# Designing a minibinder against TsaE

The target was the tRNA threonylcarbamoyladenosine biosynthesis protein TsaE from the Bacteroidota/Chlorobiota group.

Target sequence: MDVEIFLSTSPEQTQEFGENFALRLKPGDVVAFYGELGAGKTEFIKGICAGFRVEEIVSSPTFTVVNQYEGVSRKEKPVTIFHVDLYRINSVAELREVGFEELIEDQQGVKLVEWAEYAVALLPPNRYDIHFYSDDDADSNARRIEVMQVVSPQSAHAVP

Starting binder sequence: PPPPYVVIKLNSEGIATVFDRDGRVIGQQRFRNDDGDDDAYLAEIFRYGRRAAEEAQRRAERQ

Backbone model:
């Protein structure tokens, strides 16, 4: 398994890791975020957005489910970023009502999905999974961040 | 002391490589996942990388 593991001890360091990670993202890529509330998912997403030079205010779209930002790649090409927060979603039917299946299959935008465990069956087999863990050390601000690239020889998607 | 910089890359062969801020390798070791417990496996690799980074930090402070 190919994994990268980071130690982050501040929101700024988490953003720095996110900014560097953005260099790997291409149009159409999906990044699924896993971890408890306050584990650093949104801070990492702020870093990604900074890497794409997004100028909008980046915050978790808990009530709207989806925010859309406009950025620019290193190749000076426009990039749309979909920031998705599934925290309030309780069923596959709700996912369909908000248009998640169409969104996740978009070939132009980068999709950043918070609380992705609620939609695992609908995620594409080729994606990034990022897990956030609290460090049990007495220095309670520390986070272990694990970045995995999920790749399948069959690029099959779950049927909507 | 400031917390260490810890970045680890694990490849499909089980080789974990630890990097400093400049991208220089400061540690490398093979790990096996004999028990199939991925969480324990990655936690062990993280502890190795943290120790290697702490040691590199101590050496830099002595110079």
């Amino acid at each position: 398994m190919d994994v990268e593991i980071f130690l982050s001890t501040s929101p700024e360091q988490t953003q720095e890791f996110g900014e560097n990670f953005a260099l790997r993202l291409k149009p159409g890529d999906v990044v699924a975020f896993y971890g408890e509330l306050g584990a650093g998912k949104t801070e990492f997403i702020k870093g990604i957005c900074a890497g794409f030079r997004v100028e909008e205010i980046v915050s978790s779209p808990t009530f709207t489910v989806v925010n859309q930002y406009e950025g620019v790649s290193r190749k000076e090409k426009p990039v749309t970023i979909f920031h998705v927060d599934l925290y309030r979603i309780n069923s596959v039917a709700e996912l369909r009502e908000v248009g998640f299946e169409e969104l996740i299959e978009d070939q132009q935008g980068v999709k950043l999905v918070e609380w992705a465990e609620y939609a695992v069956a609908l995620l594409p087999p080729n994606r990034y999974d990022i897990h956030f863990y609290s460090d049990d050390d007495a220095d309670s601000n520390a986070r272990r961040i694990e970045v995995m690239q999920v790749v399948s020889p069959q690029s099959a998607h779950a049927v909507p | 002391p400031p917390p260490p910089y810890v970045v680890i890359k694990l490849n499909s062969e089980g080789i974990a490589t630890v990097f400093d801020r400049d991208g220089r390798v400061i540690g490398q070791q093979r790990f096996r996942n004999d028990d199939g417990d991925d969480d324990a496996y990655l936690a062990e690799i993280f502890r190795y990388g943290r120790r290697a980074a702490e040691e590199a930090q101590r050496r830099a402070e002595r110079q």

All structures and binding outcomes described here were computed, and none was measured.

## The binder's strand and helix

The first variant changed binder leucine 10 to phenylalanine, alanine 43 to glutamate and phenylalanine 46 to tryptophan. In the binder's strand, Leu10 had packed against target Val3 and hydrogen-bonded to its backbone. In the helix, Ala43 had grazed target Arg144, and Phe46 had rested on target Ile5, Leu7 and Arg144. The variant was predicted to perform far worse than the starting design. No reliable complex emerged, and no single substitution could be blamed.

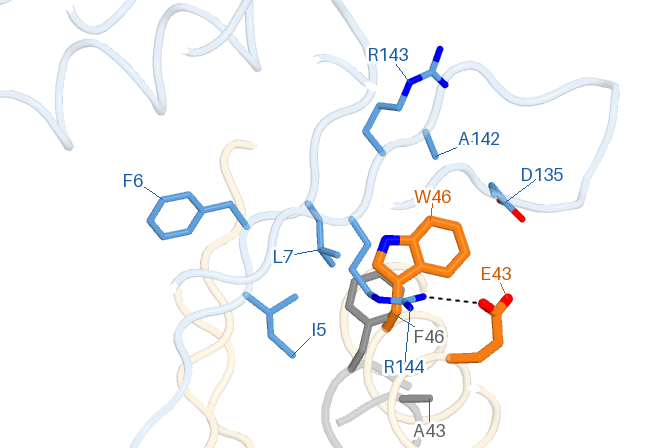
Phenylalanine 46 to tryptophan and alanine 43 to glutamate near target Ile5, Leu7 and Arg144, with old side chains gray, new ones orange and target residues blue. These views use one predicted model apiece and draw its polar contacts as dashes; the text counts only contacts that most of the models share.

The next variant changed leucine 10 and asparagine 11 to glutamate, and alanine 43 to threonine. Beside the contact of Leu10 with target Val3, binder Asn11 had brushed target Met1 and Asp2. These substitutions yielded a far looser predicted binder, with no dependable placement on the target. A charge placed against the nonpolar valine may have been costly.

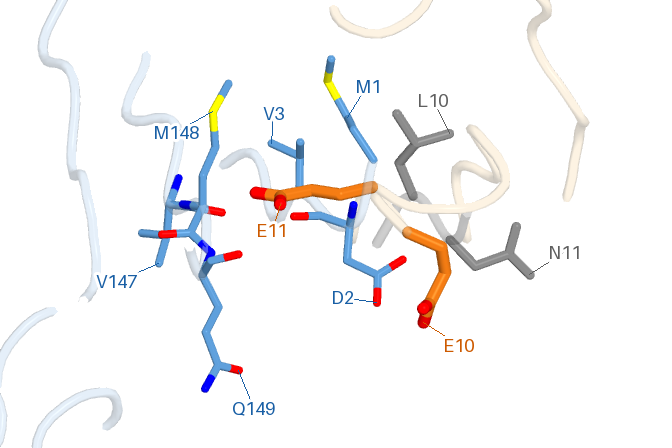
Leucine 10 and asparagine 11 to glutamate, overlaid on the earlier complex near target Met1, Asp2 and Val3.

Leucine 10 to isoleucine was then paired with isoleucine 45 to serine. The original residues had lain against target Val3 and Ile5, respectively. The predicted affinity trailed that of the starting design by a wide margin, and the binding arrangement was uncertain. Isoleucine branches nearer the backbone than leucine, and serine is small and polar, so either could have disturbed the nonpolar packing.

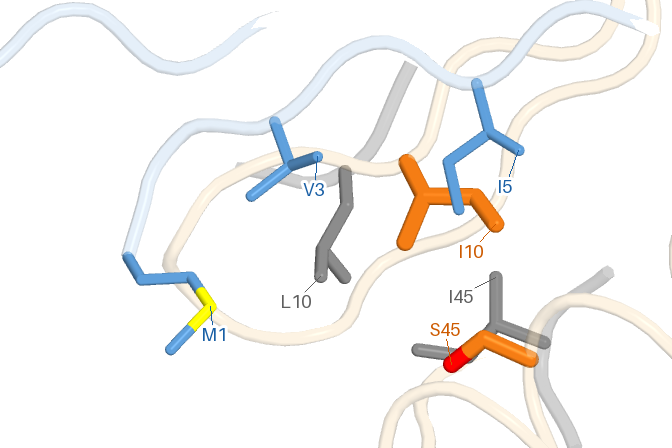
Leucine 10 to isoleucine and isoleucine 45 to serine, overlaid on the earlier complex near target Val3 and Ile5.

Another variant changed valine 7 to threonine, lysine 9 to arginine and phenylalanine 46 to isoleucine. Binder Val7 had contacted target Phe6 and Phe17, Lys9 had formed a salt bridge with target Glu4, and Phe46 had covered target Ile5, Leu7 and Arg144. Afterward, the computed affinity was lower, and the starting design was retained.

Thr7 lost target Phe17, and Ile46 lost target Ile5. Arg9 kept the salt bridge but approached the like charge of target Arg24. Binder Ile8, Leu10 and Asp38 also lost packing, suggesting a general loosening of the interface.

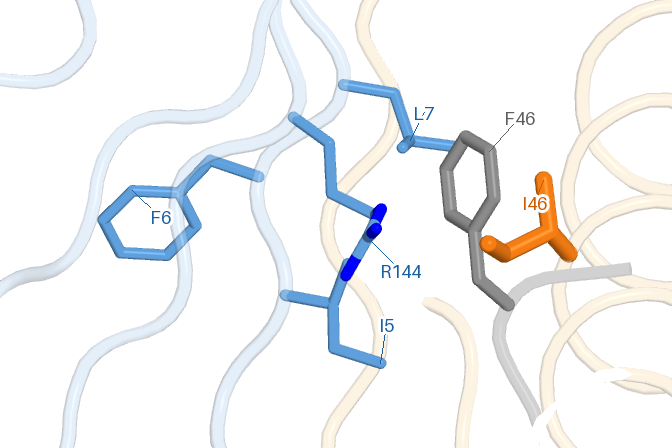
Phenylalanine 46 to isoleucine beside target Ile5, Leu7 and Arg144.

## The amino-terminal loop and the interface center

Tyrosine 5 to proline was combined with aspartate 39 to histidine. Binder Tyr5 had only skimmed target Gln13, as Asp39 had target Tyr133. This variant was predicted to perform better against the target and became the best design so far.

Pro5 settled against Gln13 and Phe17 of the target's helix, and His39 against target Tyr133. Binder Pro2 and Pro3 gained packing with target Thr9 and Leu7, respectively, although Lys9 lost its salt bridge. Proline may have steadied the loop while histidine offered a ring to the tyrosine. Their contributions could not be separated, and both were carried forward.

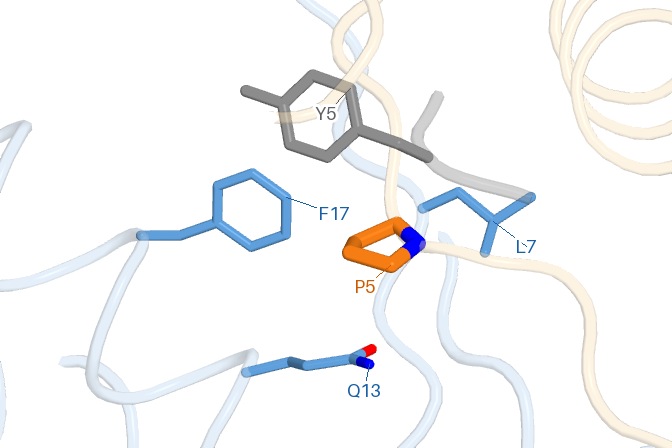
Tyrosine 5 to proline beside target Leu7, Gln13 and Phe17.

On this background, isoleucine 8 was changed to valine and phenylalanine 46 to leucine. Binder Ile8 had met target Ile5 through packing and backbone hydrogen bonding, while Phe46 now reached target Asp135 as well as its earlier partners. The pair yielded a much looser binder in the prediction, without a credible bound structure. Both side chains became smaller, which may have left the space around target Ile5 underfilled.

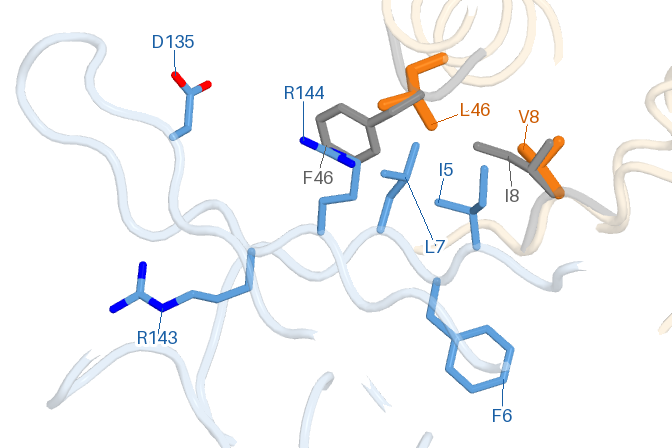
Phenylalanine 46 to leucine and isoleucine 8 to valine near target Ile5, Leu7 and Arg144.

Serine 12 to asparagine came next, with phenylalanine 46 to histidine. Binder Ser12 had made a backbone hydrogen bond to target Asp2, and Phe46 had occupied the patch around target Ile5 and Leu7. The expected affinity fell far short of that of the best design so far, and the binder could not be placed reliably. The smaller, more polar histidine ring was plausibly a poor match for those aliphatic side chains.

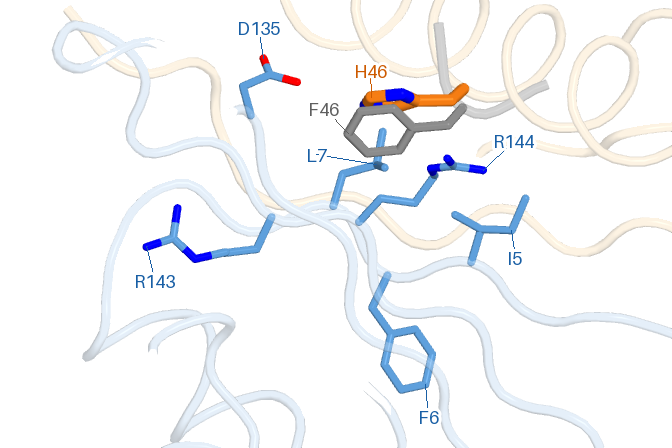
Phenylalanine 46 to histidine among target Ile5, Leu7, Asp135 and Arg144.

A further variant changed proline 3 to serine, proline 5 to phenylalanine and asparagine 11 to serine. Pro3 had lain against target Leu7 and Thr9, Pro5 against target Gln13 and Phe17, and Asn11 lightly against target Met1 and Asp2. After these substitutions, the predicted affinity was much lower.

Phe5 and Ser11 kept their predecessors' partners, but Ser3 only grazed target Thr9 and Gln13. Binder Pro2, Val7 and Leu42 also lost packing. Proline restricts backbone rotation, so removing both rings may have left the loop too mobile.

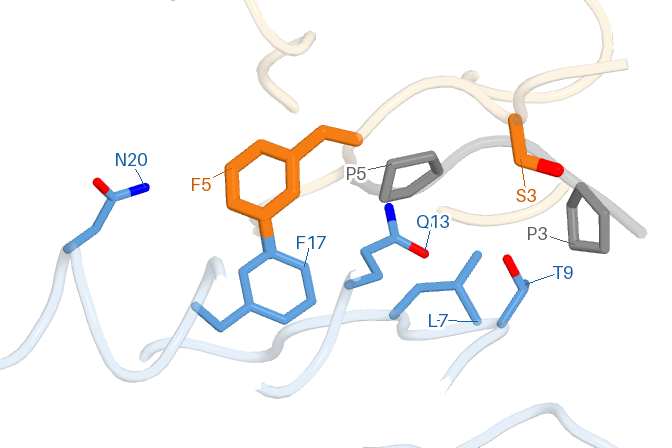
Proline 5 to phenylalanine and proline 3 to serine near target Leu7, Thr9, Gln13 and Phe17.

Proline 4 to alanine was tried with leucine 42 to isoleucine. Binder Pro4 had made marginal contact with target Leu7, whereas Leu42 had nestled among target Met1, Val3, Ile5 and Glu146. The variant's modelled performance was far worse than that of the best design so far. Ala4 kept the marginal contact, but Ile42 no longer reached target Val3. Side-chain shape therefore seemed important here, although a more flexible loop could also have contributed.

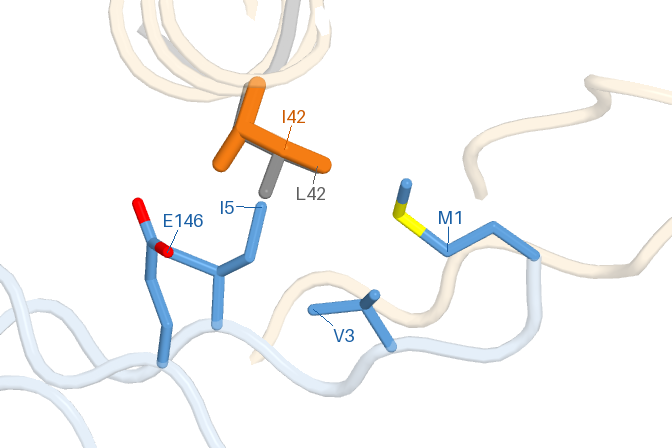
Leucine 42 to isoleucine among target Met1, Val3, Ile5 and Glu146.

Lysine 9 was next changed to isoleucine and alanine 43 to tyrosine. Lys9 had run alongside target Glu4, and Ala43 had just reached target Arg144. Together the substitutions yielded a far looser predicted binder. Ile9 merely brushed target Val3 and Glu4, Tyr43 did likewise with target Asp136 and Arg144, and binder Leu42 lost target Ile5. A residue suited to an acidic neighbor had apparently been given up with little gained from the tyrosine.

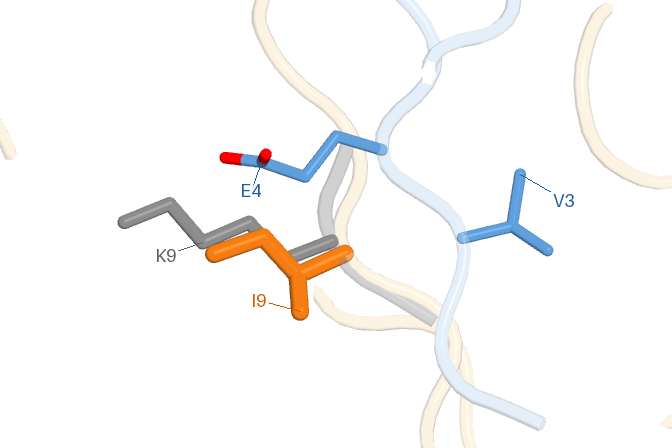
Lysine 9 to isoleucine beside target Val3 and Glu4.

## The helix face and the loop beside target Leu7

Isoleucine 45 to tyrosine was combined with phenylalanine 46 to serine. Both original residues had contacted target Ile5, with Phe46 extending to target Leu7, Asp135 and Arg144. The computed affinity lagged far behind that of the best design so far, and no trustworthy complex was obtained. Serine probably left a hollow that a ring at the neighboring position could not fill.

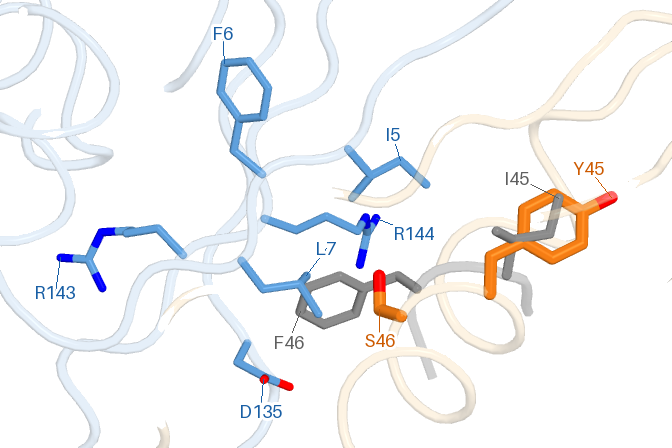
Phenylalanine 46 to serine and isoleucine 45 to tyrosine near target Ile5, Leu7 and Arg144.

The following variant changed proline 3 to leucine, arginine 32 to aspartate and phenylalanine 46 to tryptophan. Pro3 had rested on target Leu7 and Thr9, Arg32 had made no lasting target contact, and Phe46 had spanned target Ile5, Leu7, Asp135 and Arg144. After the substitutions, the predicted affinity was higher, and all three were carried forward in the new best design so far.

Trp46 kept the phenylalanine's partners, added target Ala142 and Arg143, and hydrogen-bonded to the latter's backbone. Leu3 made backbone hydrogen bonds to target Thr9 and Gln13, while binder Pro2 lost its packing and Asp32 found no steady partner.

Tryptophan offers a broader ring and an NH donor, and leucine has the backbone NH that proline lacks, so either could have helped. Tryptophan had also appeared in the first variant, which suggested that its companions there, or the earlier background, accounted for that loss.

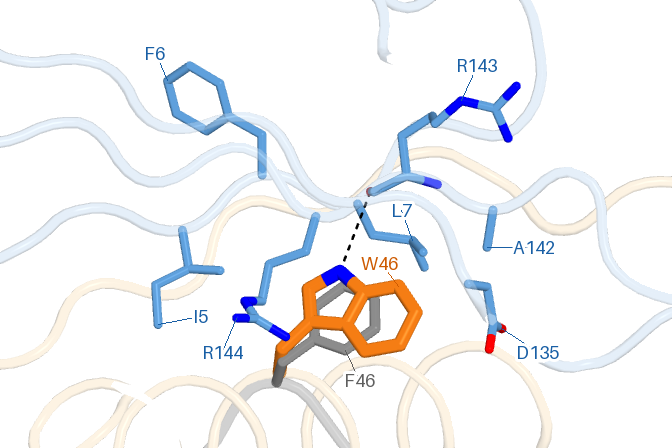
Phenylalanine 46 to tryptophan among target Ile5, Leu7, Asp135, Ala142, Arg143 and Arg144.

Proline 4 was then changed to phenylalanine and valine 6 to alanine. Binder Pro4 had skimmed target Leu7 and Gln13, while Val6 had packed against that leucine and paired with its backbone. The variant was predicted to perform far worse than the best design so far. Ala6 preserved both interactions, and Phe4 lightly touched target Leu7 and Thr9, so the contacts did not explain the loss.

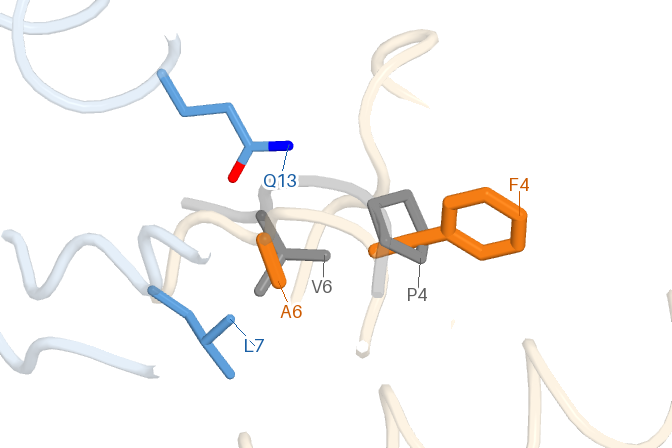
Valine 6 to alanine and proline 4 to phenylalanine near target Leu7 and Gln13.

Leucine 3 to alanine was paired with proline 5 to valine. Leu3 had hydrogen-bonded to target Thr9 and Gln13, and Pro5 had leaned on target Gln13 and Phe17. The pair yielded a much looser modelled binder. Val5 retained the proline's partners, but Ala3 lost the hydrogen bonds. Binder Val7 also parted from target Phe17, and Trp46 lost its bond to target Arg143, suggesting that changes in the loop had spread through the interface.

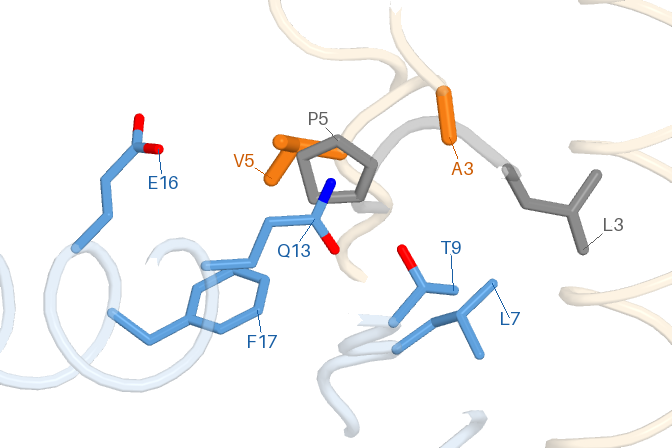
Proline 5 to valine and leucine 3 to alanine near target Thr9, Gln13 and Phe17.

## The paired strands and their flanks

Another variant changed proline 5 to tyrosine, valine 7 to proline and asparagine 11 to serine. Pro5 had contacted the target's helix, Val7 had met target Phe6 and Phe17, and Asn11 had grazed target Met1 and Asp2. The predicted affinity trailed far behind that of the best design so far, with no well-defined binding arrangement. Proline generally fits strands poorly and may have distorted this one, while the return to Tyr5 probably sacrificed loop packing.

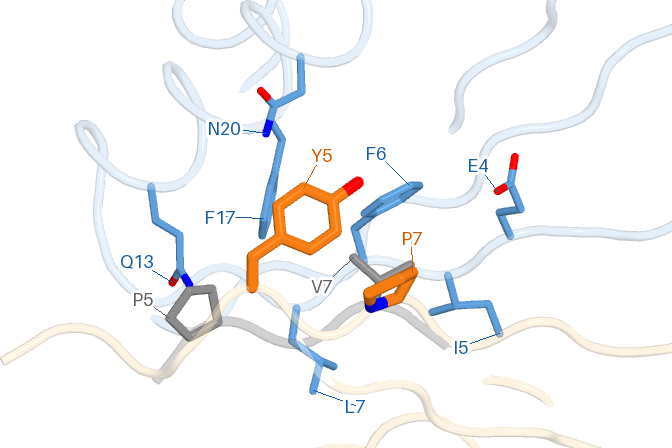
Valine 7 to proline and proline 5 to tyrosine near target Phe6, Gln13 and Phe17.

Proline 2 to glutamine, isoleucine 8 to asparagine and aspartate 38 to methionine were made together. Pro2 had brushed target Thr9, Ile8 had paired with target Ile5, and Asp38 had lain against target Met1. Afterward, the computed affinity was about the same, and the substitutions were not kept.

Asn8 maintained both packing and backbone pairing. Gln2 reached target Ser10, Leu3 gained target Leu7, and Trp46 bonded to the backbone of target Phe6, but binder Met38 and Leu42 lost target Met1. Gains and losses may have cancelled.

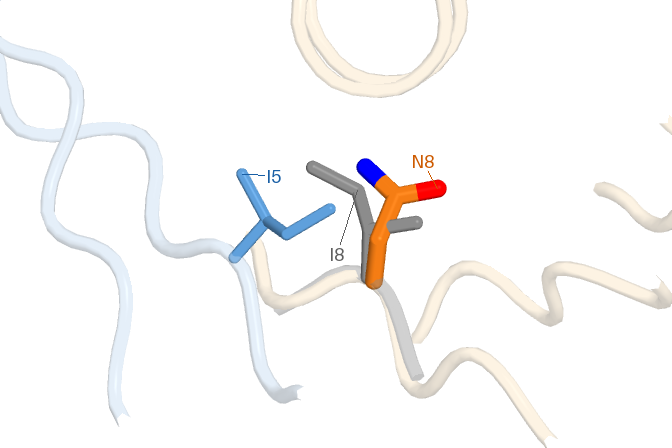
Isoleucine 8 to asparagine beside target Ile5.

Leucine 3 to alanine was next combined with leucine 42 to phenylalanine and alanine 43 to arginine. Leu3 had bonded to target Thr9 and Gln13, Leu42 had sat among target Met1, Val3, Ile5 and Glu146, and Ala43 had skimmed target Arg144. The variant was expected to perform far worse than the best design so far.

Ala3 kept only the bond to target Thr9. Phe42 gained target Met148 but, like binder Asp38, lost target Met1, and Arg43 pressed against target Arg144. A less secure loop, an oversized ring and neighboring positive charges were all possible causes.

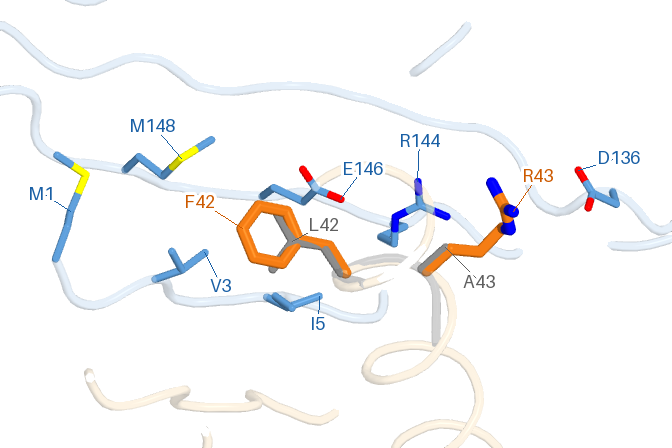
Leucine 42 to phenylalanine and alanine 43 to arginine near target Met1, Val3, Arg144 and Met148.

Isoleucine 8 and leucine 10 were both changed to phenylalanine, and aspartate 38 to valine. These residues had contacted target Ile5, Val3 and Met1, respectively. The combination yielded a far looser predicted binder whose position on the target was unresolved. Two bulky rings on the same face of the strand may have obstructed backbone pairing.

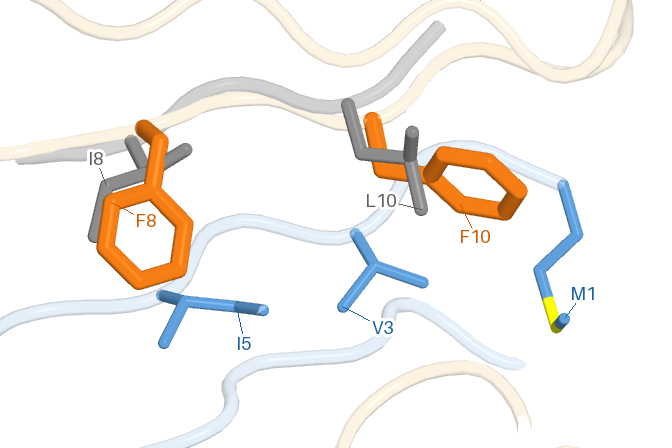
Isoleucine 8 and leucine 10 to phenylalanine near target Met1, Val3 and Ile5.

## The interface as a whole

The best design overall carried proline 3 to leucine, tyrosine 5 to proline, arginine 32 to aspartate, aspartate 39 to histidine and phenylalanine 46 to tryptophan. It was predicted to bind far better than the starting design, and its interface was modelled with confidence.

Final binder sequence: PPLPPVVIKLNSEGIATVFDRDGRVIGQQRFDNDDGDDHAYLAEIWRYGRRAAEEAQRRAERQ

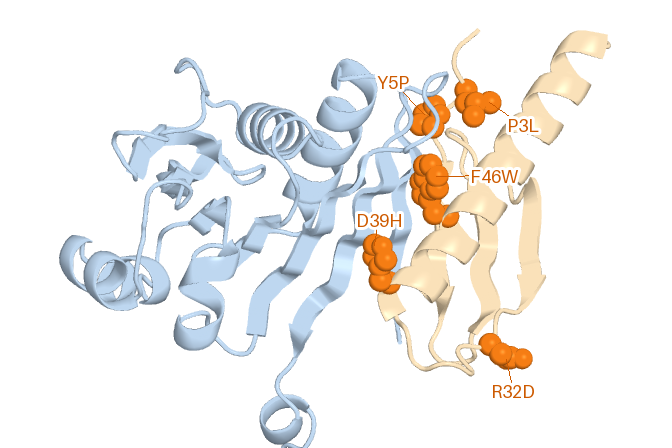
The final complex, with the target pale blue, the binder pale orange and side chains that differ from the start as orange spheres.

The predictions favored a binder strand whose Val6, Ile8 and Leu10 paired with the backbone of target Leu7, Ile5 and Val3. Between them, binder Val7 met target Phe6 and Phe17, and Lys9 met target Glu4. In the preceding loop, the favored combination was Pro5 against the target's helix and Leu3 making backbone hydrogen bonds to target Thr9 and Gln13.

On the binder's helix, the predictions favored aliphatic Leu42 and Ile45 over the target's nonpolar strand, and a large aromatic hydrogen-bond donor, Trp46, reaching the backbone of target Arg143. Around this core, binder His39 packed against target Tyr133 and hydrogen-bonded to target Arg144, while binder Arg21 and Arg50 formed salt bridges with target Glu16 and Asp135, respectively.

Because substitutions always came in groups, the features to avoid remained inferences. The predictions disfavored variants that shrank binder position 46, put proline in the strand, enlarged Ala43, or replaced Pro4, Pro5, Lys9, Leu10, Leu42 or Ile45. Position 8 accepted asparagine in one combination that preserved its packing and backbone pairing, whereas variants with even isoleucine in place of Leu10 or Leu42 were predicted to bind far less well.